# Fitting a nanobody to the toxin RelE

Look first at a phenylalanine on one helix of our target, the addiction module toxin RelE. Two leucines and an alanine from our nanobody gather around it.

Here is the target: MFVLKPTNQFDKDIKLMKKRSAKNINLIKDFLFKLEIDGVSGIDKKHRPHKLVGNYKDNWEAHIKPDLLIIWFEITEEKEIILLRVGTHSDLF

And here is the starting binder: QLQLVESGGGLVQAGGSMRLSCAASRNIDDYSMGWHRQAPGKQRELVAKIIVGLELYADSVKGRFTISRDNTKNTVYLQMNSLKVEDTAVYYCAALGVYSGRTYWGQGTQVTVSS

Folding the sequences together gives this model.
């Protein structure tokens, strides 16, 4: 199992999403539970997990649904996941 | 050092309900609290967790179990409804320090669901 460690920005993203969409919050909950168990290896391929380009090692992005994105950093040797961002494409980019 | 003490376990018939409690020895505001369980001969598994104000559940208990916390009492609860024989296990309270990353475990409380 991985340890999920939210950043301050991830906390803000969740607070915003709680005000905006209860449905999206439920999808995020389901995704986070599976992510905690096996990291990216536990994520259904329909979510299209992939590494972000650039200098960030182990930075992952997935689509919880088409316009609901989550970004995390995985430290596999330590079994840790840093939760970076969650939101719509417009929220994150 | 954080100490956790579970209570509320026991024997219950299938279809019944039970509420587990986890009392913490100090303030739990900076901890991610959860419940795990271990059935005989199986590995310990995550059942429910509160993180960033979200309640996460294993698929096997979703809709039947509810995790909650009362920060004024430094206590976390697991309300278990519609219990099944498969829910028989030792239930452990767990606390993850948000800043330290350390996990603290309770001693466990036995839940036995009879058919």
């Amino acid at each position: 199992m991985f340890v999920l460690k939210p950043t301050n920005q991830f906390d803000k993203d969740i607070k915003l999403m709680k005000k905006r969409s209860a449905k999206n919050i439920n999808l995020i909950k389901d995704f986070l539970f599976k992510l905690e168990i096996d990291g990216v290896s536990g994520i259904d391929k329909k979510h299209r997990p992939h590494k972000l380009v650039g200098n960030y090692k182990d930075n992952w992005e997935a689509h919880i649904k088409p316009d609901l994105l989550i970004i995390w950093f995985e430290i596999t040797e330590e079994k840790e996941i840093i939760l970076l961002r969650v939101g719509t494409h417009s929220d994150l980019f | 050092q954080l100490q956790l003490v579970e209570s509320g376990g026991g024997l219950v018939q299938a279809g019944g309900s039970m509420r587990l409690s986890c009392a913490a020895s100090r303030n739990i505001d900076d901890y991610s609290m959860g419940w795990h369980r271990q059935a005989p001969g199986k590995q310990r598994e995550l059942v429910a967790k509160i993180i960033v104000g979200l309640e996460l559940y294993a698929d096997s208990v979703k809709g039947r179990f509810t995790i909650s916390r009362d920060n004024t009492k430094n206590t976390v609860y697991l309300q278990m409804n519609s219990l099944k024989v498969e829910d028989t296990a030792v239930y452990y309270c767990a606390a993850l320090g948000v800043y330290s990353g350390r996990t603290y475990w309770g001693q466990g409380t036995q839940v036995t669901v009879s058919s």

That phenylalanine is RelE's Phe33. We number each chain sequentially, without an antibody scheme. Every structure and outcome here is a computed prediction, untested by experiment. Each step mutates the baseline, our best binder so far.

## Step 1: Ile51→Tyr + Val52→Ile

We begin in the binder's CDR2 loop, where Ile51 rests on target Leu4, and Val52 on target Pro6 and Ile14. The binder bearing both mutations is predicted to engage RelE less tightly than the baseline. Its placement becomes uncertain, perhaps because of the added bulk.

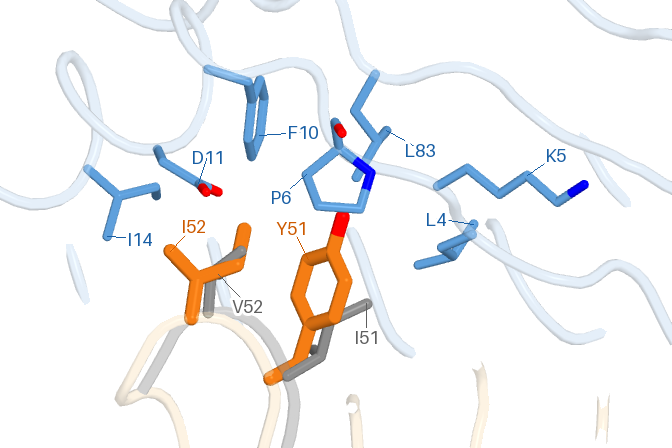
Ile51→Tyr + Val52→Ile near target Leu4, Pro6 and Ile14, with old side chains gray, new ones orange and target residues blue. In every panel, a dashed line is a polar contact in that particular model; the description keeps to bonds found in a majority of the models.

## Step 2: Tyr57→Phe + Leu96→Lys + Gly101→Ile

Tyr57 grazes target Phe33. In CDR3, Leu96 lies against target Val3 and Gly101 brushes target Lys5. This variant is a weaker predicted binder, with no dependable bound arrangement. A charge beside valine could be costly, but we cannot separate the mutations.

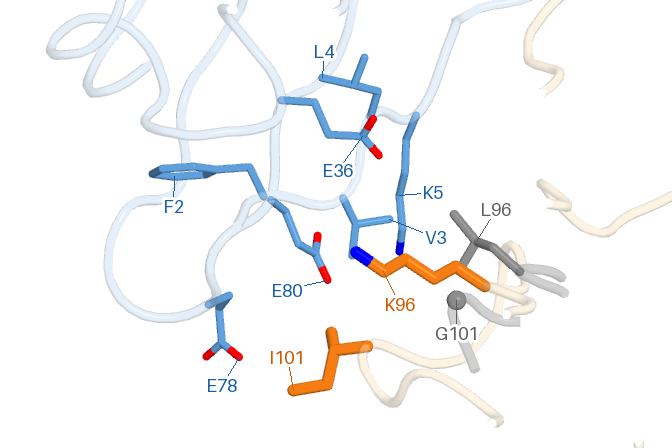
Leu96→Lys + Gly101→Ile near target Val3 and Lys5.

## Step 3: Val52→Tyr + Gly101→Leu

Val52 meets target Pro6 and Ile14, while Gly101 just reaches target Lys5. Think of this pair as a large downgrade to predicted binding. No clear complex emerges, and either larger side chain might crowd the interface.

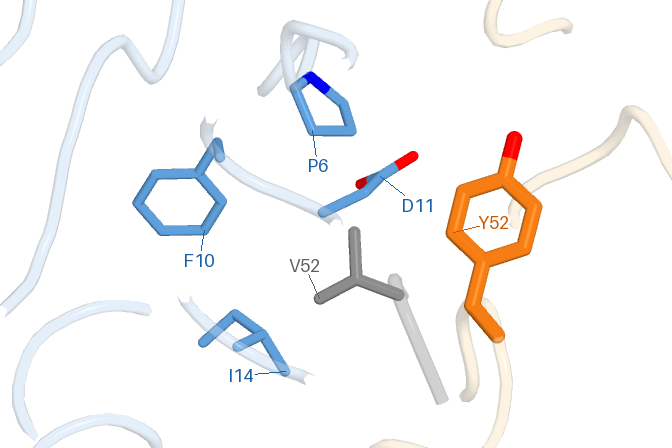
Val52→Tyr, overlaid on the earlier design's pose, near target Pro6 and Ile14.

## Step 4: Leu54→Phe

Leu54, in CDR2, nestles among RelE's helical residues Ile14, Ile25 and Lys29. Our note on this prediction reads: probably a much worse binder. Its contacts are unresolved. Phenylalanine is hydrophobic too, so we suspect its broad ring fits poorly.

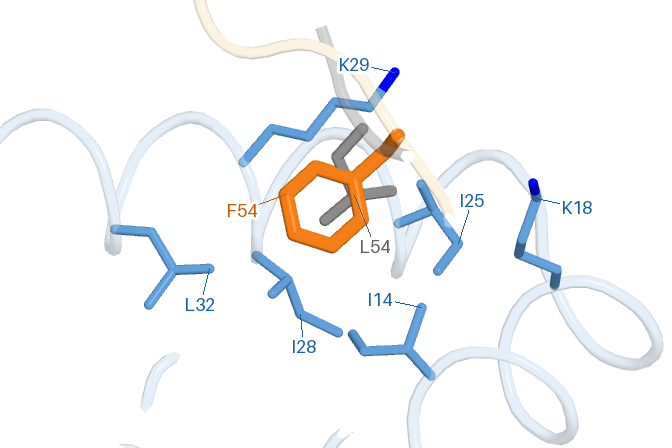
Leu54→Phe among target Ile14, Ile25 and Lys29.

## Step 5: Leu56→Ile

Leu56 lies along a target helix, against Lys29, Leu32 and Phe33. After this mutation, the binder is expected to bind more loosely, and it cannot be placed reliably. Isoleucine matches leucine's size but branches nearer the backbone, suggesting that shape matters.

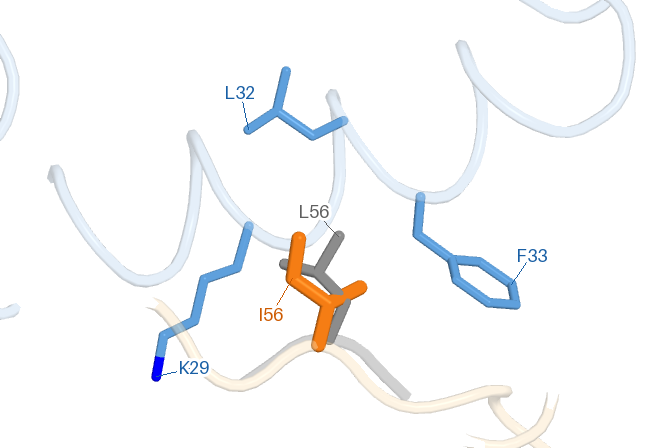
Leu56→Ile beside target Lys29, Leu32 and Phe33.

## Step 6: Leu56→Ser

Now the same leucine, covering target Lys29, Leu32 and Phe33, becomes small and polar. This binder is predicted to engage RelE far less tightly than the baseline. Its position is unclear, but serine presumably gives up most of the hydrophobic packing.

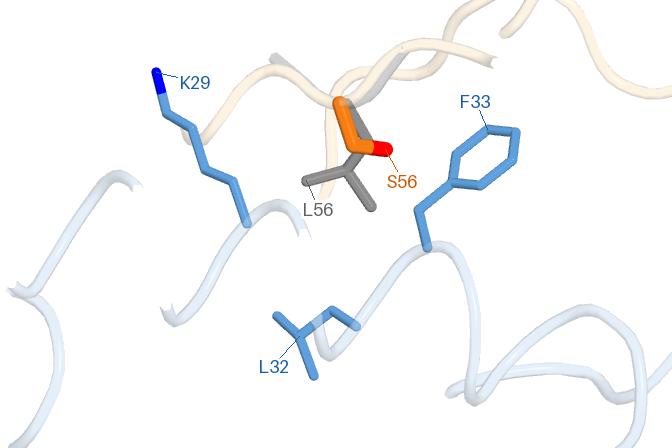
Leu56→Ser, overlaid on the earlier design's pose, beside target Lys29, Leu32 and Phe33.

## Step 7: Leu54→Ile

Return to Leu54, between target Ile14, Ile25 and Lys29. The isoleucine variant is a far weaker predicted binder, with no trustworthy contacts to inspect. Even an isomer fares badly, so this spot seems to select for leucine's shape.

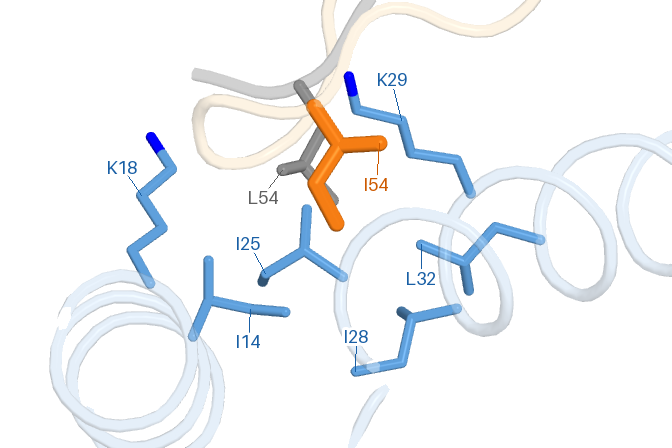
Leu54→Ile, overlaid on the earlier design's pose, among target Ile14, Ile25 and Lys29.

## Step 8: Gly53→Arg + Leu56→Val + Tyr57→Ser

Gly53's backbone hydrogen-bonds to target Lys18, while Leu56 presses on target Phe33 and Tyr57 skims it. Think of this trio as a large predicted downgrade. The complex is poorly defined. Valine may pack badly, or arginine may repel the lysine, but neither is tested alone.

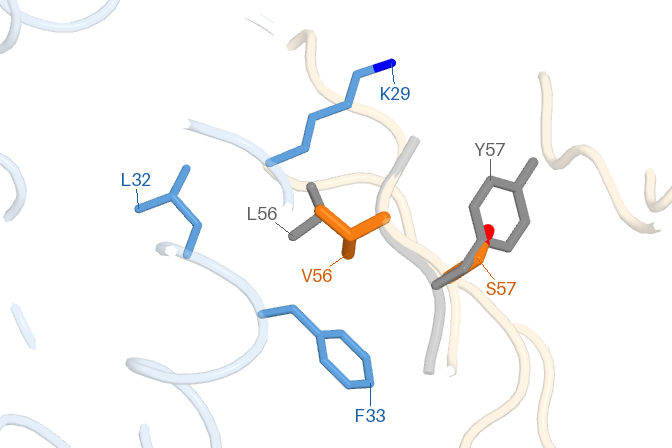
Leu56→Val + Tyr57→Ser beside target Lys29, Leu32 and Phe33.

## Step 9: Leu54→Ile + Leu96→Ile + Gly101→Ser

Leu54 sits against RelE's helices, Leu96 meets its Val3, and Gly101 brushes its Lys5. The computed verdict: probably a worse binder. Its placement is doubtful, and step 7 makes Ile54 our leading suspect. The starting design remains the baseline.

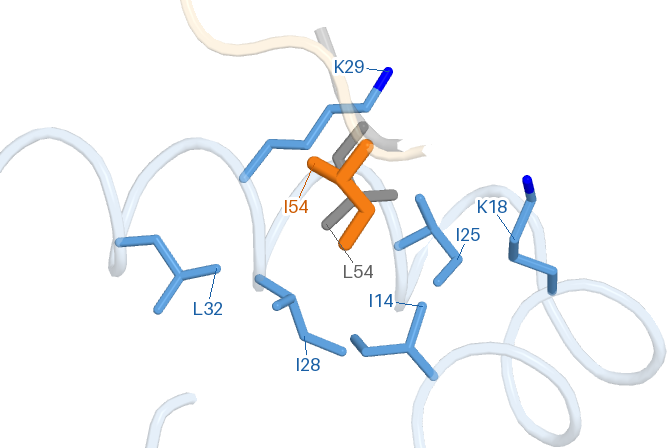
Leu54→Ile among target Ile14, Ile25 and Lys29.

## Step 10: Tyr57→Met + Val98→Asp

Tyr57 only grazes target Phe33, and Val98, in CDR3, has no consistent partner. After these mutations, the binder is expected to bind tighter, and both enter the baseline. Met57 still grazes that ring and Asp98 finds no lasting contact, so the contacts leave this gain unexplained.

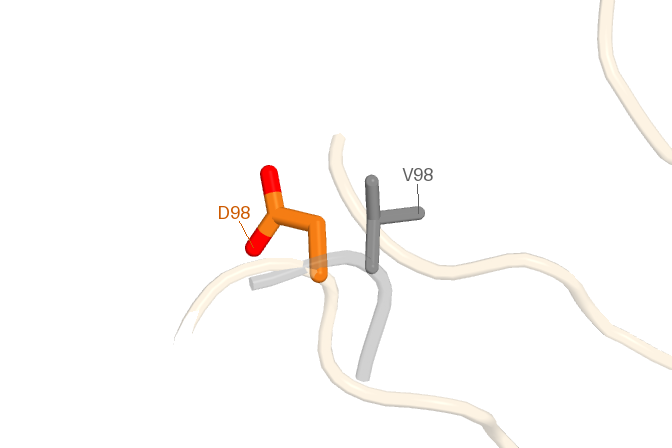
Val98→Asp, with no target residue close enough to draw.

## Step 11: Gly101→Ser

Gly101 lightly touches target Lys5. The binder bearing serine is predicted to engage RelE more tightly than the baseline, so we keep it. Ser101 brushes target Lys5 and Glu80. A hydroxyl may suit those charged neighbors, though such faint contacts are thin evidence.

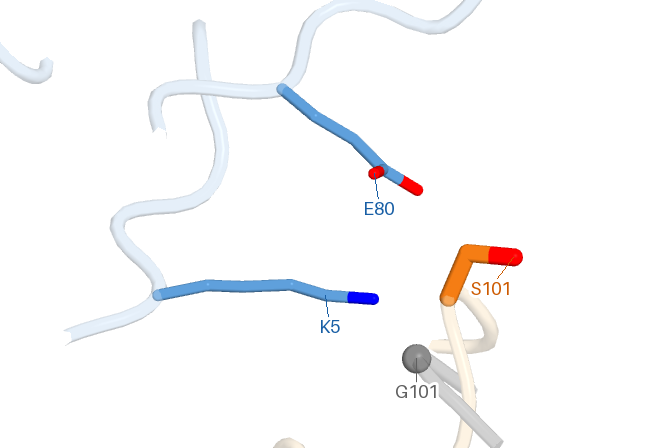
Gly101→Ser near target Lys5 and Glu80.

## Step 12: Leu56→Ile + Met57→Tyr

Leu56 covers target Lys29, Leu32 and Phe33, with Met57 at that ring's edge. This variant is a far weaker predicted binder than the baseline, and its geometry is unsettled. Ile56 probably hurts as in step 5, and restoring tyrosine may add to the cost.

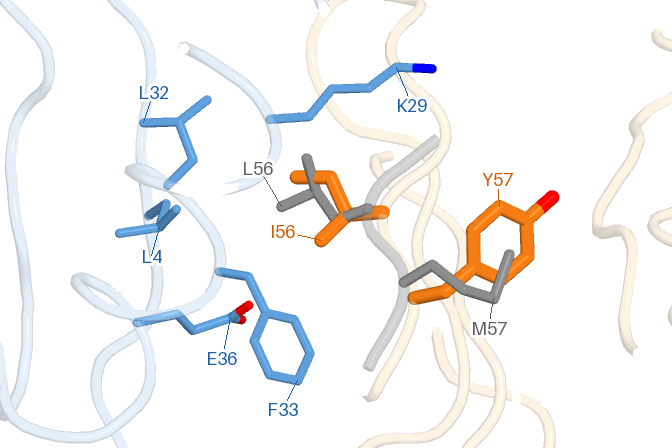
Leu56→Ile + Met57→Tyr near target Lys29, Leu32 and Phe33.

## Step 13: Val52→Ser

Val52 makes hydrophobic contact with target Pro6 and Ile14. Think of serine as an upgrade to predicted binding, which we carry forward. Ser52 hydrogen-bonds to target Asp11. Satisfying that polar neighbor with a small side chain appears to be worth more than valine's packing.

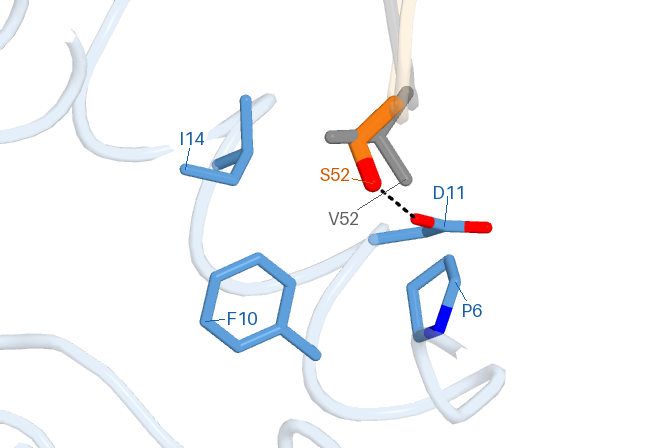
Val52→Ser near target Pro6, Phe10, Asp11 and Ile14.

## Step 14: Asp98→Val

Asp98 has no regular partner on RelE. Our note on this prediction: probably a neutral change. Val98 makes a backbone hydrogen bond to target Lys5 without evident benefit, so the baseline keeps aspartate.

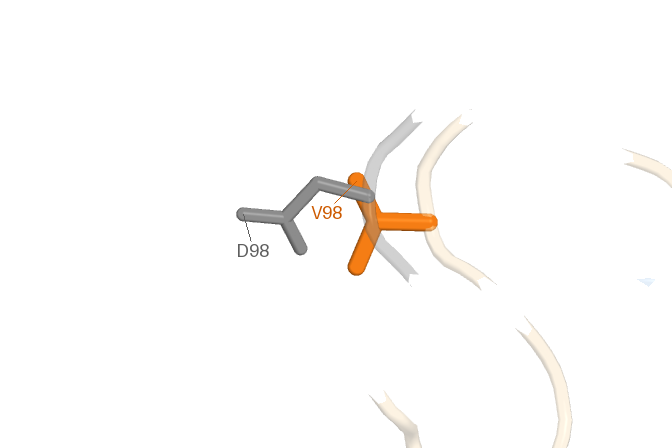
Asp98→Val, with no target residue near enough to show.

## Step 15: Leu96→Thr + Asp98→Val + Ser101→Gly

Leu96 leans on target Val3, Asp98 lacks a partner, and Ser101 skims target Lys5 and Glu80. After all three mutations, the binder is expected to bind tighter, and it becomes the baseline.

The new residues touch RelE only lightly: Thr96 at its Val3, Val98 at its Lys5, and Gly101 at both. But the binder's unchanged Tyr99 gains a backbone hydrogen bond to that lysine. Perhaps CDR3 settles better against the target strand, though no single mutation can take the credit.

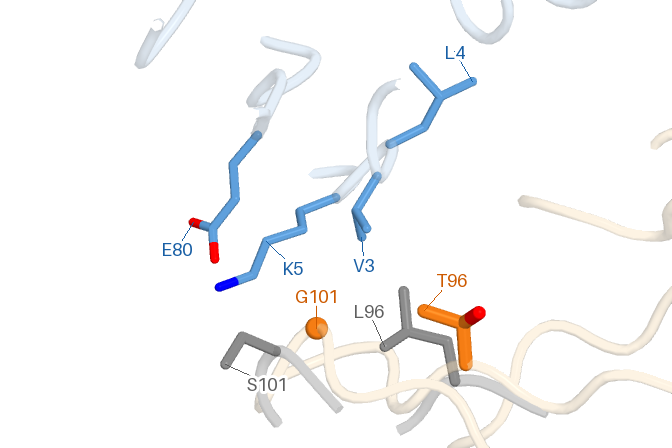
Leu96→Thr + Ser101→Gly near target Val3, Lys5 and Glu80.

## Step 16: Ile51→Met + Glu55→Asp + Val98→Tyr

Ile51 now rests on target Leu4 and Pro6, Glu55 forms a salt bridge with target Lys29, and Val98 grazes target Lys5. The binder bearing these mutations is predicted to engage RelE less tightly than the baseline.

Met51 adds target Leu83, Asp55 keeps the bridge, and Tyr98 meets target Pro6. However, binder Ser52 loses its packing against target Phe10, so added bulk may displace a useful neighbor.

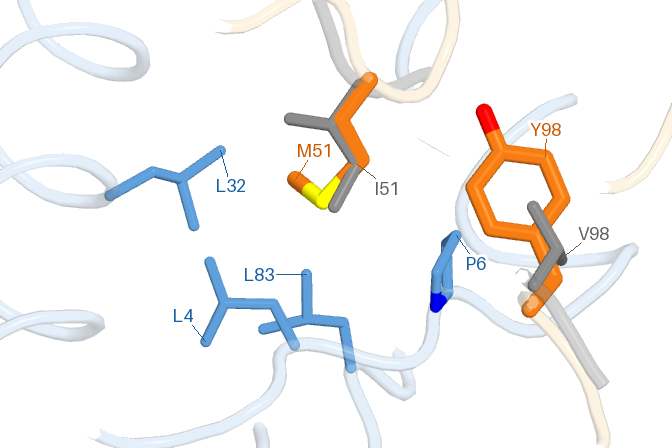
Ile51→Met + Val98→Tyr near target Leu4, Pro6 and Leu83.

## Step 17: Glu55→Ile + Met57→Tyr + Val98→Arg

Glu55 pairs with target Lys29, while Met57 and Val98 brush target Phe33 and Lys5, respectively. This variant is a weaker predicted binder than the baseline.

Arg98 hydrogen-bonds to RelE's Asn8 and the backbone of its Pro6 and Thr7, and forms a salt bridge with its Asp11. Yet Ile55 cannot keep the bridge to target Lys29, and binder Tyr99 loses its backbone bond. Those losses may outweigh the gains.

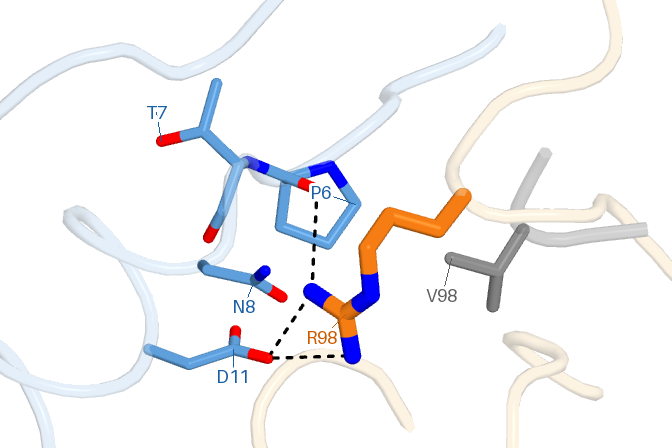
Val98→Arg near target Pro6, Thr7, Asn8 and Asp11.

## Step 18: Ile51→Phe

Here we change only Ile51, which lies on target Leu4 and Pro6. Think of this as a downgrade to predicted binding. Phe51 also reaches target Leu32 and Leu83, but binder Ser52 again comes away from target Phe10. As in step 16, extra reach seems to disturb the neighboring fit.

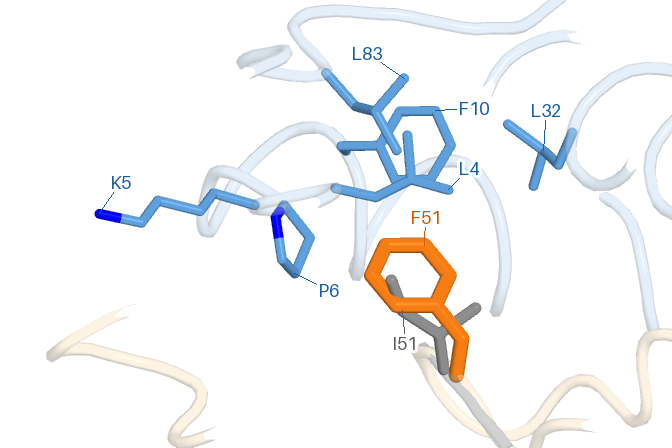
Ile51→Phe near target Leu4, Pro6, Phe10, Leu32 and Leu83.

## What RelE wants from a binder

Our best design comes from step 15 and is predicted to bind far better than the start. Its net mutations are Val52→Ser + Tyr57→Met + Leu96→Thr.

Here is its sequence: QLQLVESGGGLVQAGGSMRLSCAASRNIDDYSMGWHRQAPGKQRELVAKIISGLELMADSVKGRFTISRDNTKNTVYLQMNSLKVEDTAVYYCAATGVYSGRTYWGQGTQVTVSS

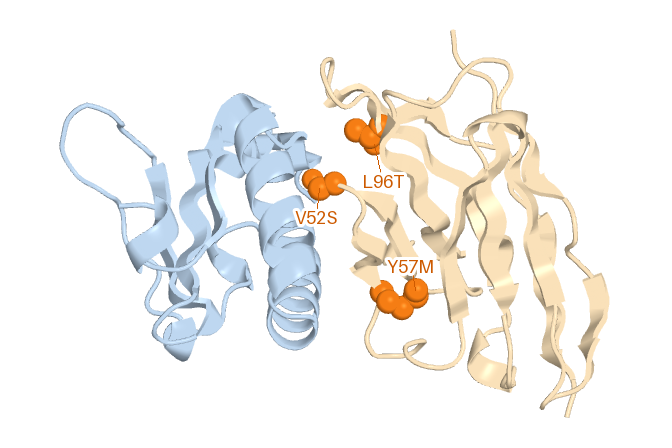
The final complex, with RelE pale blue, the binder pale orange, and side chains that differ from the start as orange spheres.

The predictions favor an interface carried by CDR2: leucines at 54 and 56 against RelE's helices, isoleucine at 51 on its strand, and a small hydrogen-bond donor at 52 facing its Asp11. Around them, binder Leu46 and Ala58 flank target Phe33, and binder Gly53 bonds to target Lys18. Binder Lys49, Glu55 and Lys62 pair with target Glu36, Lys29 and Asp30, respectively.

They also favor Met57 and Thr96, each seen only alongside other mutations, and a CDR3 that lets Tyr99 make its backbone bond to target Lys5. They argue against reshaping either CDR2 leucine, enlarging positions 51 or 52, and trading established contacts for new ones.